# Designing an antibody against a Lachnospiraceae excisionase

The target, an excisionase family DNA binding protein from Lachnospiraceae (possibly one domain of it; residues unprefixed): MKTVVNETIKKEVSNSALTMTMDDFIGYIGAGKHTANKIVEQAKAKIYIGRRVLINMEKVKDYLNDISE

The starting antibody Fv (heavy chain H:, light chain L:, each numbered sequentially): VH: EVQLVESGGGLVQPGGSLRLSCVASGLTLENSAMSWVRQAPGKGLEWVSAIIVQIDLIYYSDSVKGRFTISRDSSMNTLYLQMDSLRVEDTAVYFCARNPRRPSSSSSSSRKISGYWGQGTLVTVSS VL: QSVVTQPPSVSAAPGQKVTISCSGGSFINPLYTVSWYQQLPGTAPKLLIYDNNRPSSGIPDRFSGSKSGTSATLDITGLQTGDEADYYCGTYDIIILKSVFGGGTKLTVL

Modelled complex:
């Protein structure tokens, strides 16, 4: 159970051209922390790896596409 | 049947101001990502500004940052570009464009996915 | 950020195929997608291809796009005299709102 879950989480992170930290995401989109947090939360884009949090950029992209019709 | 109609262009002296309008029909501006793109006479396309309207996520090119302001009036389905401190190098046809949407598994309408461009409005900055 | 480069002109005869290239260092990043635009003389640009290889509404199959490494291409087959236009590539995506256009390629149909 733990090994399978860890490998799935590592697999998602290893597609890391599509993930970034919250600080990197804030810099990437050029928005304030409040706006960046709101986008990430609405997109349900957080990936938890132990105490670390990464942002799934595919989920961010899907969310932004969805609110653009 | 989507239309974007720009207006507000004209002749202005350096240091002057103009406000461009882009009236949209056949799409809901509030649910769109929109851009302003310009083309100087005989030159290529240059991106100016963009907005994801629903969340007011706004970007400007370095060449206009601090001088131009993108905004909208959702009740009038209209996008604006306020241009202040105009320079001769701002002379161009200004296009309003709807950014294309990446398809998702839940979307089957190619019309809603496509990008659209208006016909442009000419801004001439000349002394 | 990075420069997007296109050849200034290409030409081919009616009925033939032409390939218009576009290069940019940022294209390696999968978050950067490429779009292609046609601008007929005296008209506004028209979107041909977005998200690297997806045709816009109403675009015939003879227009196709691809992206690999730092390079992208627009292929036009069965050339017609009406295809004579300027063609632009550029980055365009919902996340990367800051677009960068190539300098454009003039297609002449001989």
């Amino acid at each position: 159970m733990k090994t399978v879950v860890n490998e799935t989480i590592k697999k998602e992170v290893s597609n890391s051209a599509l993930t970034m930290t919250m600080d990197d995401f804030i810099g990437y989109i050029g928005a304030g922390k409040h706006t960046a947090n709101k986008i990430v939360e609405q997109a349900k884009a957080k990936i938890y790896i132990g105490r670390r949090v990464l942002i799934n950029m595919e989920k961010v992209k899907d969310y932004l596409n969805d609110i653009s019709e | 049947e989507v239309q974007l109609v720009e207006s507000g262009g004209g002749l202005v002296q350096p240091g002057g101001s103009l406000r461009l309008s882009c009236v949209a029909s056949g799409l809901t501006l509030e649910n769109s990502a929109m851009s302003w793109v310009r083309q100087a006479p005989g030159k290529g396309l240059e991106w100016v500004s963009a907005i994801i309207v629903q969340i007011d996520l706004i970007y400007y090119s370095d060449s206009v940052k601090g001088r131009f302001t993108i905004s909208r009036d959702s009740s009038m389905n209209t996008l604006y570009l306020q241009m202040d401190s105009l320079r001769v190098e701002d002379t161009a046809v200004y296009f309003c464009a709807r950014n294309p949407r990446r398809p998702s598994s839940s979307s089957s309408s190619s019309r809603k996915i496509s990008g659209y461009w208006g016909q442009g409005t000419l801004v001439t900055v000349s002394s | 950020q990075s420069v997007v480069t296109q050849p200034p002109s290409v030409s081919a005869a009616p009925g033939q195929k032409v390939t218009i290239s576009c290069s940019g260092g940022s294209f390696i990043n999968p978050l950067y997608t490429v779009s292609w635009y046609q601008q007929l003389p005296g008209t506004a640009p028209k979107l041909l291809i977005y998200d690297n290889n997806r045709p816009s509404s109403g675009i015939p199959d003879r227009f196709s796009g691809s992206k690999s490494g730092t390079s992208a291409t627009l292929d036009i087959t069965g050339l017609q005299t009406g295809d004579e236009a300027d063609y632009y590539c550029g980055t365009y995506d919902i996340i990367i709102l800051k677009s960068v256009f190539g300098g454009g390629t003039k297609l002449t149909v001989l």

Every structure and outcome here comes from computational prediction, and no binding was measured.

## Round 1

Together, L:p.Ile94Val and L:p.Ser99Leu are predicted to be harmless but no improvement, so the starting design remains the incumbent. Both sit in CDR-L3. L:Ile94 lies against the target's Lys61 and Leu64, whereas valine, one carbon shorter, reaches only Lys61. Neither residue at L:99 holds a steady target contact.

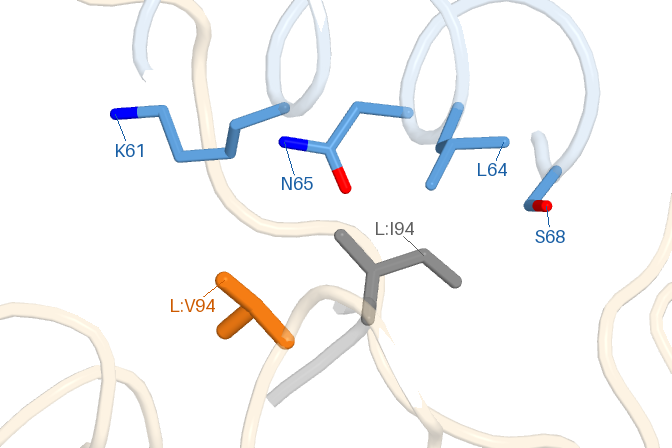
L:p.Ile94Val beside Lys61, Leu64, Asn65 and Ser68, with the old side chain gray, the new one orange and target residues blue. In every panel, a dashed line is a polar contact in that particular model; the text counts only contacts that most of the models share.

## Round 2

Combining H:p.Ser114Arg with L:p.Ile94Val gives a better predicted binder, which becomes the incumbent. L:Val94 again keeps only Lys61, while H:114, in CDR-H3, has no lasting contact before or after. Elsewhere, H:Leu57 settles against Ile29, and H:Arg101 loses its hydrogen bond to the Glu69 backbone. The arginine may act indirectly, but neither swap is tested alone.

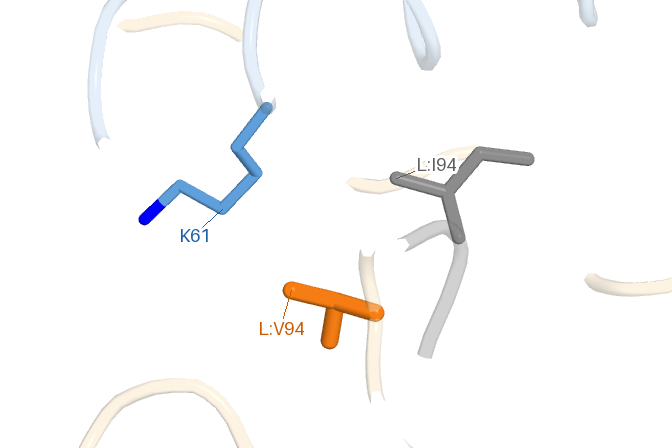
L:p.Ile94Val beside Lys61, with the old binder laid onto the new pose.

## Round 3

The swap L:p.Ile95Thr is predicted to be harmful and is dropped. In CDR-L3, L:Ile95 nestles among Tyr28, Met57, Val60, Lys61 and Leu64, a largely hydrophobic patch. With threonine, the antibody cannot be placed reliably. A smaller, polar side chain probably covers this patch poorly.

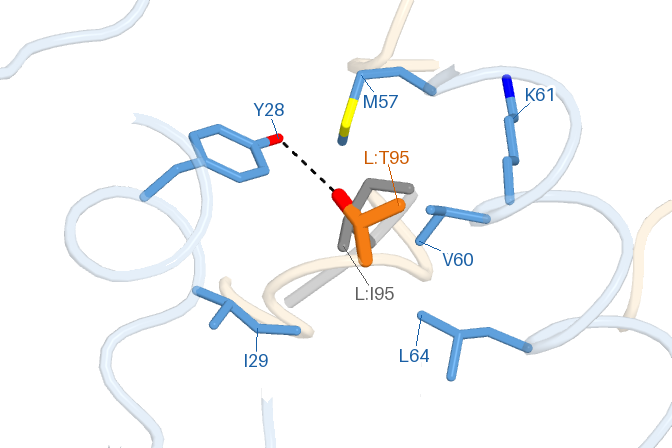
L:p.Ile95Thr among Tyr28, Ile29, Met57, Val60, Lys61 and Leu64.

## Round 4

With L:p.Ile96Tyr, the design is a far poorer predicted binder, and the incumbent stays. L:Ile96, also in CDR-L3, rests on Tyr28 and Ile29. The variant has no trustworthy pose, perhaps because a long, rigid ring cannot fit where the compact branched chain sits.

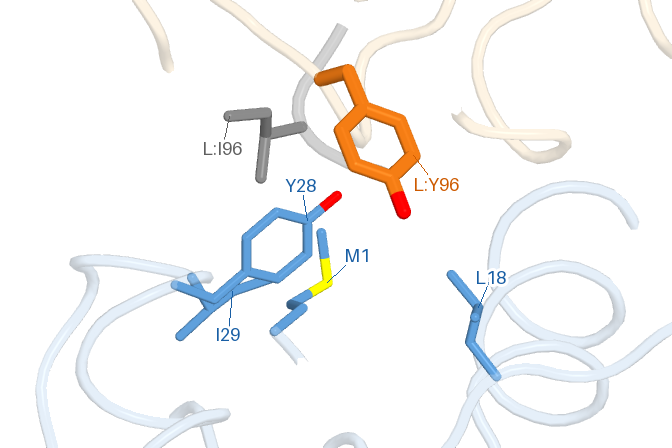
L:p.Ile96Tyr near Met1, Leu18, Tyr28 and Ile29, with the variant laid onto the earlier pose.

## Round 5

The pair H:p.Asn31Asp and H:p.Ser104Asp is predicted to be harmless, without displacing the incumbent. In CDR-H1, H:31 keeps its hydrogen bond to Glu69, which joins backbone to backbone and needs no particular side chain. In CDR-H3, H:Ser104 grazes Asp62 and Asp66, but aspartate makes no steady contact, plausibly through charge repulsion. The pose shifts: H:Leu57 leaves Ile29, and H:Arg101 loses its Asp66 salt bridge while gaining a hydrogen bond to Asn65.

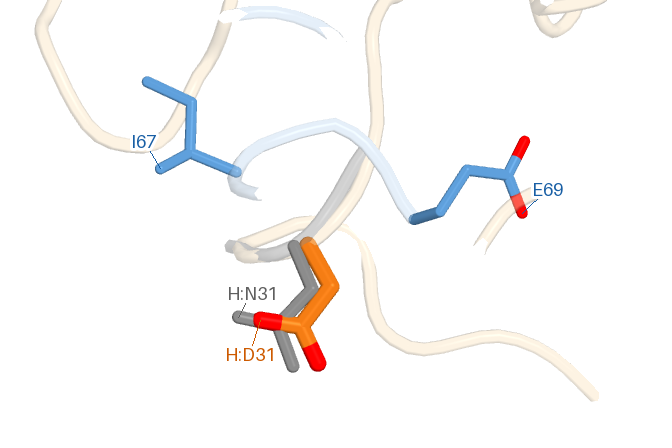
H:p.Asn31Asp beside Ile67 and Glu69.

## Round 6

H:p.Ala33Leu yields a poorer predicted binder and is set aside. H:Ala33, in CDR-H1, just brushes Ser68, and leucine finds no stable contact. The pose moves, and H:Arg101 loses both its Asp66 salt bridge and its packing against Glu69. The extra bulk may disturb how the loops sit.

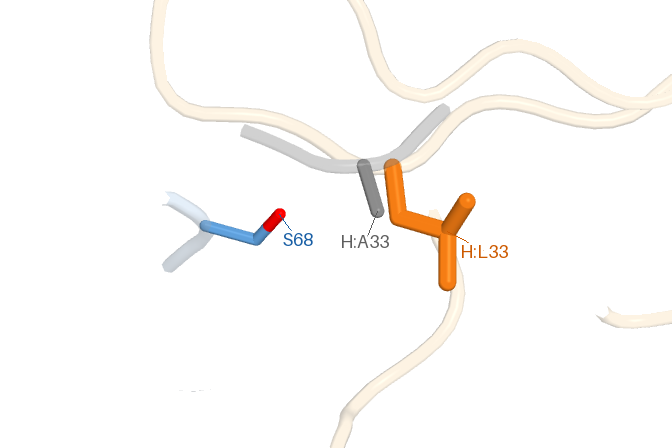
H:p.Ala33Leu beside Ser68.

## Round 7

Made together, H:p.Ser32Gly and H:p.Ile52Tyr are predicted to be harmless, and the incumbent is unchanged. H:32, in CDR-H1, skims Ile67, Ser68 and Glu69 either way. In CDR-H2, H:Ile52 leans on Leu64 and Ile67, while tyrosine retains only Leu64. L:Ile96 also loses Ile29. A neutral pair could hide opposing effects.

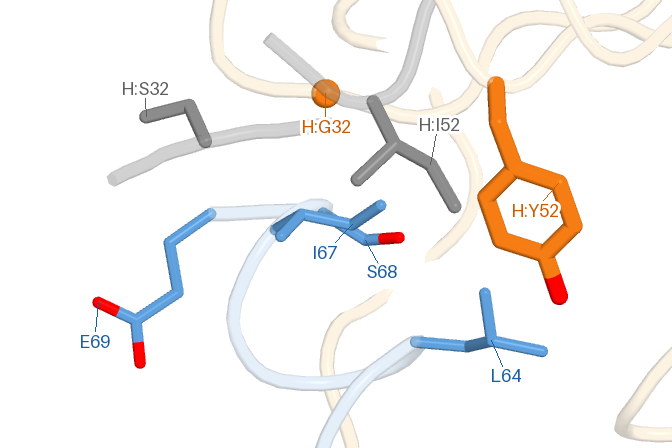
H:p.Ile52Tyr and H:p.Ser32Gly near Leu64, Ile67, Ser68 and Glu69.

## Round 8

H:p.Ile52Phe is predicted to be harmful, so it is discarded. Isoleucine's contacts with Leu64 and Ile67 give way to an uncertain pose. Phenylalanine is hydrophobic too, so that property alone seems insufficient. Ring size is not an obvious explanation either, since tyrosine was tolerated alongside H:Gly32.

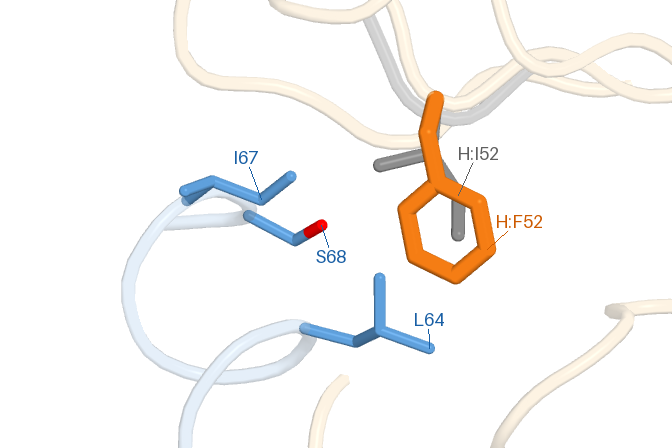
H:p.Ile52Phe beside Leu64, Ile67 and Ser68.

## Round 9

Predicted binding is about the same after H:p.Ser105Asn, and the incumbent holds. This CDR-H3 position exchanges a glancing contact with Asp62 for one with Asp66. The pose shifts and the H:Arg101 salt bridge to Asp66 disappears, suggesting that this bridge is dispensable.

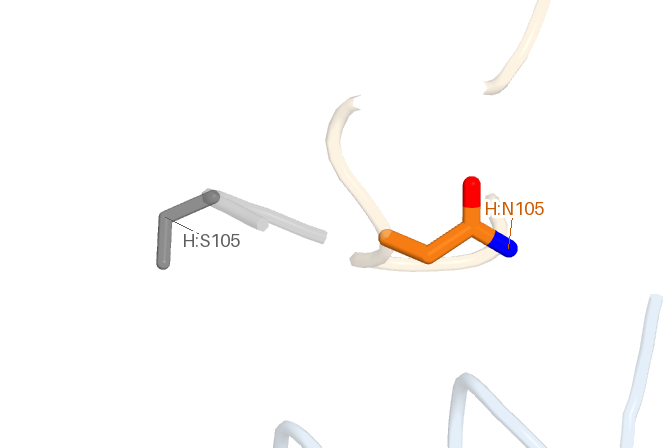
H:p.Ser105Asn, with the old binder laid onto the new pose and no target residue close enough to draw.

## Round 10

The double swap L:p.Leu31Gln and L:p.Ile95Ala makes a poorer predicted binder and is not kept. L:Leu31, in CDR-L1, contacts Leu18 and Met57, adjoining the patch that L:Ile95 covers. No dependable pose remains. One swap adds polarity and the other removes bulk, so both could weaken hydrophobic packing, but their effects cannot be separated.

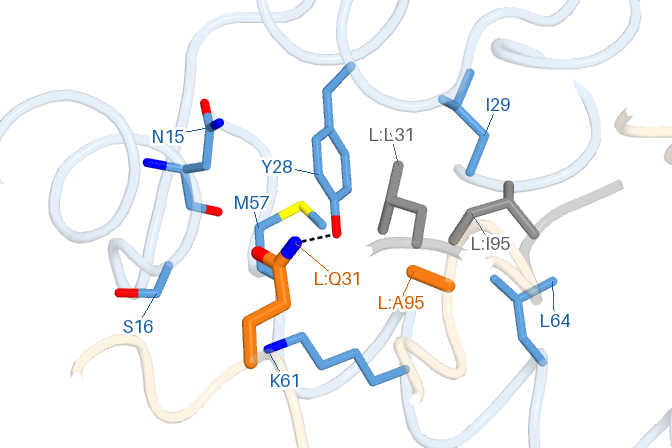
L:p.Ile95Ala and L:p.Leu31Gln near Asn15, Ser16, Tyr28, Ile29, Met57, Lys61 and Leu64.

## Round 11

H:p.Ile52Ala is predicted to be harmful, leaving the incumbent in place. The complex can no longer be modelled with confidence. A methyl group is probably too short to reach Leu64 and Ile67 as isoleucine does, although phenylalanine shows that bulk is not enough.

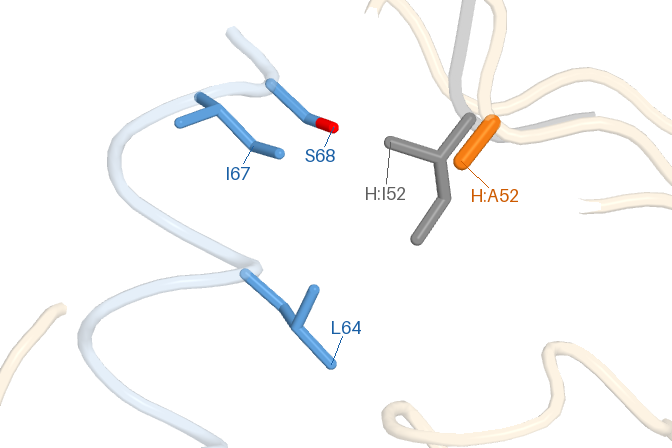
H:p.Ile52Ala beside Leu64, Ile67 and Ser68.

## Round 12

A poorer predicted binder results from L:p.Val94Trp, so valine stays. Tryptophan still lies against Lys61, but L:Ile95 loses Met57, H:Leu57 loses Ile29, and H:Arg101 loses its Asp66 salt bridge. The large indole may pry apart neighbouring contacts that the smaller aliphatic residues allow.

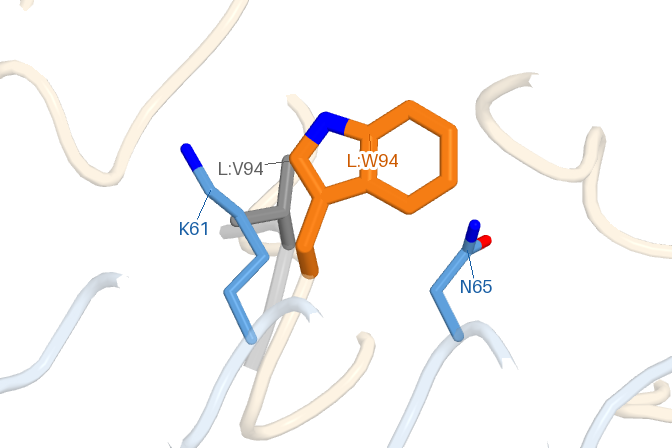
L:p.Val94Trp beside Lys61 and Asn65.

## Round 13

The swap H:p.Ser104His is predicted to be harmless, though it is not adopted. Where serine only grazes the acidic pair, histidine presses against Asp62 and hydrogen bonds to Asp66. H:Arg101 meanwhile loses its salt bridge to Asp66, so the new contacts may simply replace an old one.

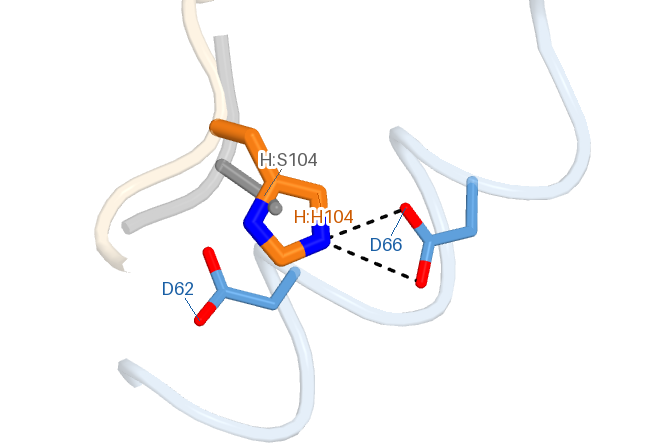
H:p.Ser104His beside Asp62 and Asp66.

## Round 14

H:p.Arg111Tyr is predicted to be harmful, and the incumbent stands. This CDR-H3 arginine has no steady target contact, yet replacing it leaves the pose unresolved. Direct contacts do not explain the result. Its charge may favor the approach to the acidic target surface, or it may support the loop's shape.

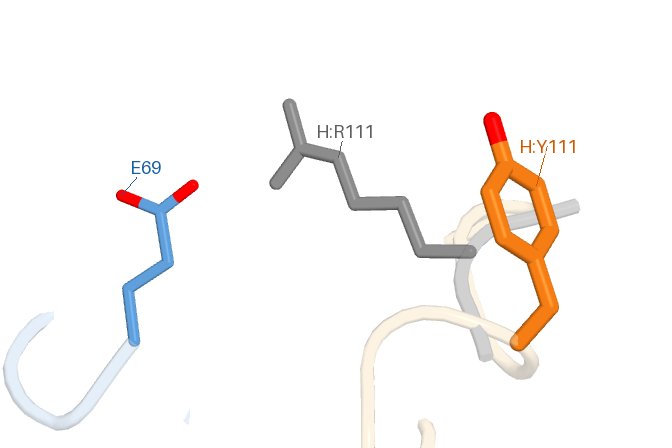
H:p.Arg111Tyr near Glu69, with the variant laid onto the earlier pose.

## Round 15

With H:p.Leu57Val and H:p.Tyr59Glu, the design is a poorer predicted binder, and both swaps are dropped. These CDR-H2 residues share Ile29: H:Leu57 rests against it and H:Tyr59 hydrogen bonds to its backbone. The variant has no reliable placement. Valine may fall short, or glutamate may fail to replace the tyrosine's hydroxyl as a donor; either swap could be responsible.

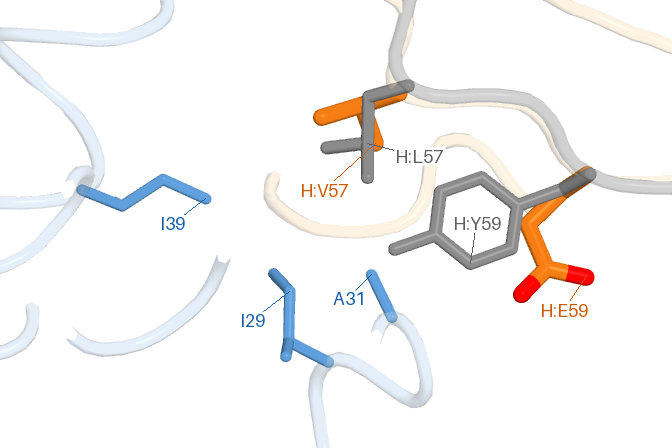
H:p.Leu57Val and H:p.Tyr59Glu near Ile29, Ala31 and Ile39, with the variant laid onto the earlier pose.

## Round 16

On its own, H:p.Ile52Tyr is predicted to be helpful, and it joins the incumbent. Tyrosine keeps Leu64 and gives up Ile67, so the contacts do not explain the gain. Since phenylalanine and alanine both fare worse than isoleucine, the hydroxyl-bearing ring may matter, though no hydrogen bond to the target appears. Comparison with round 7 suggests that H:p.Ser32Gly masked the benefit.

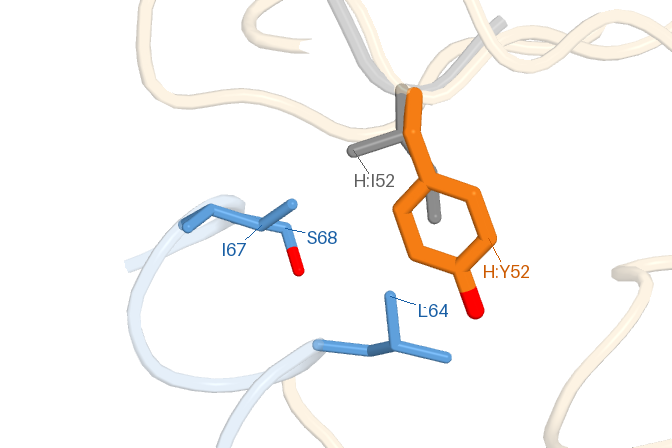
H:p.Ile52Tyr beside Leu64, Ile67 and Ser68.

## Round 17

H:p.Pro103Ser produces a better predicted binder and is carried forward. H:Pro103, in CDR-H3, only brushes Lys61 and Asn65, whereas serine forms a hydrogen bond to Lys61 involving backbone. H:Tyr52 also gains Ser68, and H:Arg101 hydrogen bonds to the Asn65 backbone. Removing proline frees an amide hydrogen and loosens the chain, which may let the loop settle against the target helix.

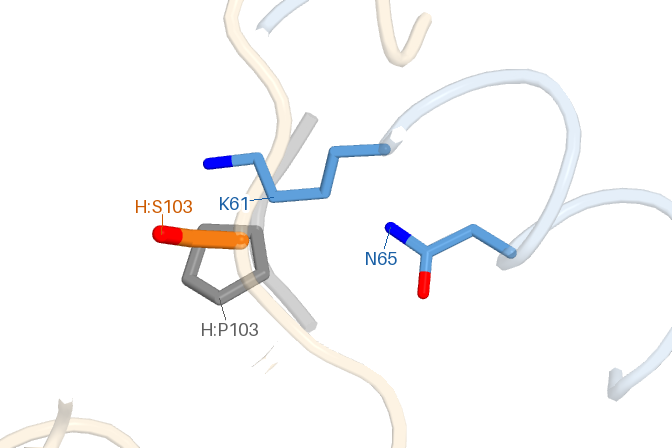
H:p.Pro103Ser beside Lys61 and Asn65.

## The resulting design

The best design overall carries H:p.Ile52Tyr, H:p.Pro103Ser, H:p.Ser114Arg and L:p.Ile94Val. It is a far better predicted binder than the start, although its modelled interface is only moderately confident.

Its sequence: VH: EVQLVESGGGLVQPGGSLRLSCVASGLTLENSAMSWVRQAPGKGLEWVSAIYVQIDLIYYSDSVKGRFTISRDSSMNTLYLQMDSLRVEDTAVYFCARNPRRSSSSSSSSRKIRGYWGQGTLVTVSS VL: QSVVTQPPSVSAAPGQKVTISCSGGSFINPLYTVSWYQQLPGTAPKLLIYDNNRPSSGIPDRFSGSKSGTSATLDITGLQTGDEADYYCGTYDVIILKSVFGGGTKLTVL

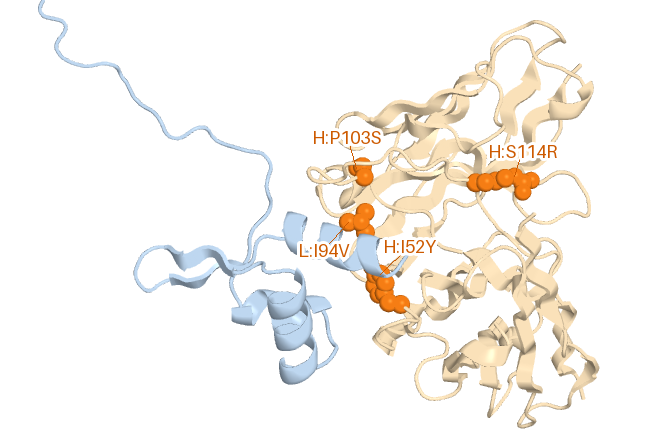
The whole final complex, with the target pale blue, the binder pale orange and side chains that differ from the start as orange spheres.

## What this target wants

The predictions favor aliphatic side chains over the target's hydrophobic patch. L:Ile95 covers Tyr28, Met57, Val60, Lys61 and Leu64, flanked by L:Ile96 on Tyr28 and Ile29, L:Leu31 on Leu18, Tyr28 and Met57, and a compact L:Val94 on Lys61.

In CDR-H2, they favor tyrosine at H:52, which ends up against Leu64, Ile67 and Ser68, and keeping H:Leu57 with H:Tyr59, whose hydrogen bond reaches the Ile29 backbone.

Along the polar face of the helix, the final model uses hydrogen bonds: H:Arg101 and H:Arg102 to Asn65, H:Ser103 to Lys61, and H:Ser104 and H:Ser106 to Asp62. At the target's end, Glu69 takes a backbone hydrogen bond from H:Asn31 and a salt bridge from H:Arg111. H:104 and H:105 appear tolerant of polar swaps.

The predictions argue against a small or polar residue at L:95, large aromatics at L:94 or L:96, leucine at H:33, phenylalanine or alanine at H:52, and tyrosine in place of H:Arg111.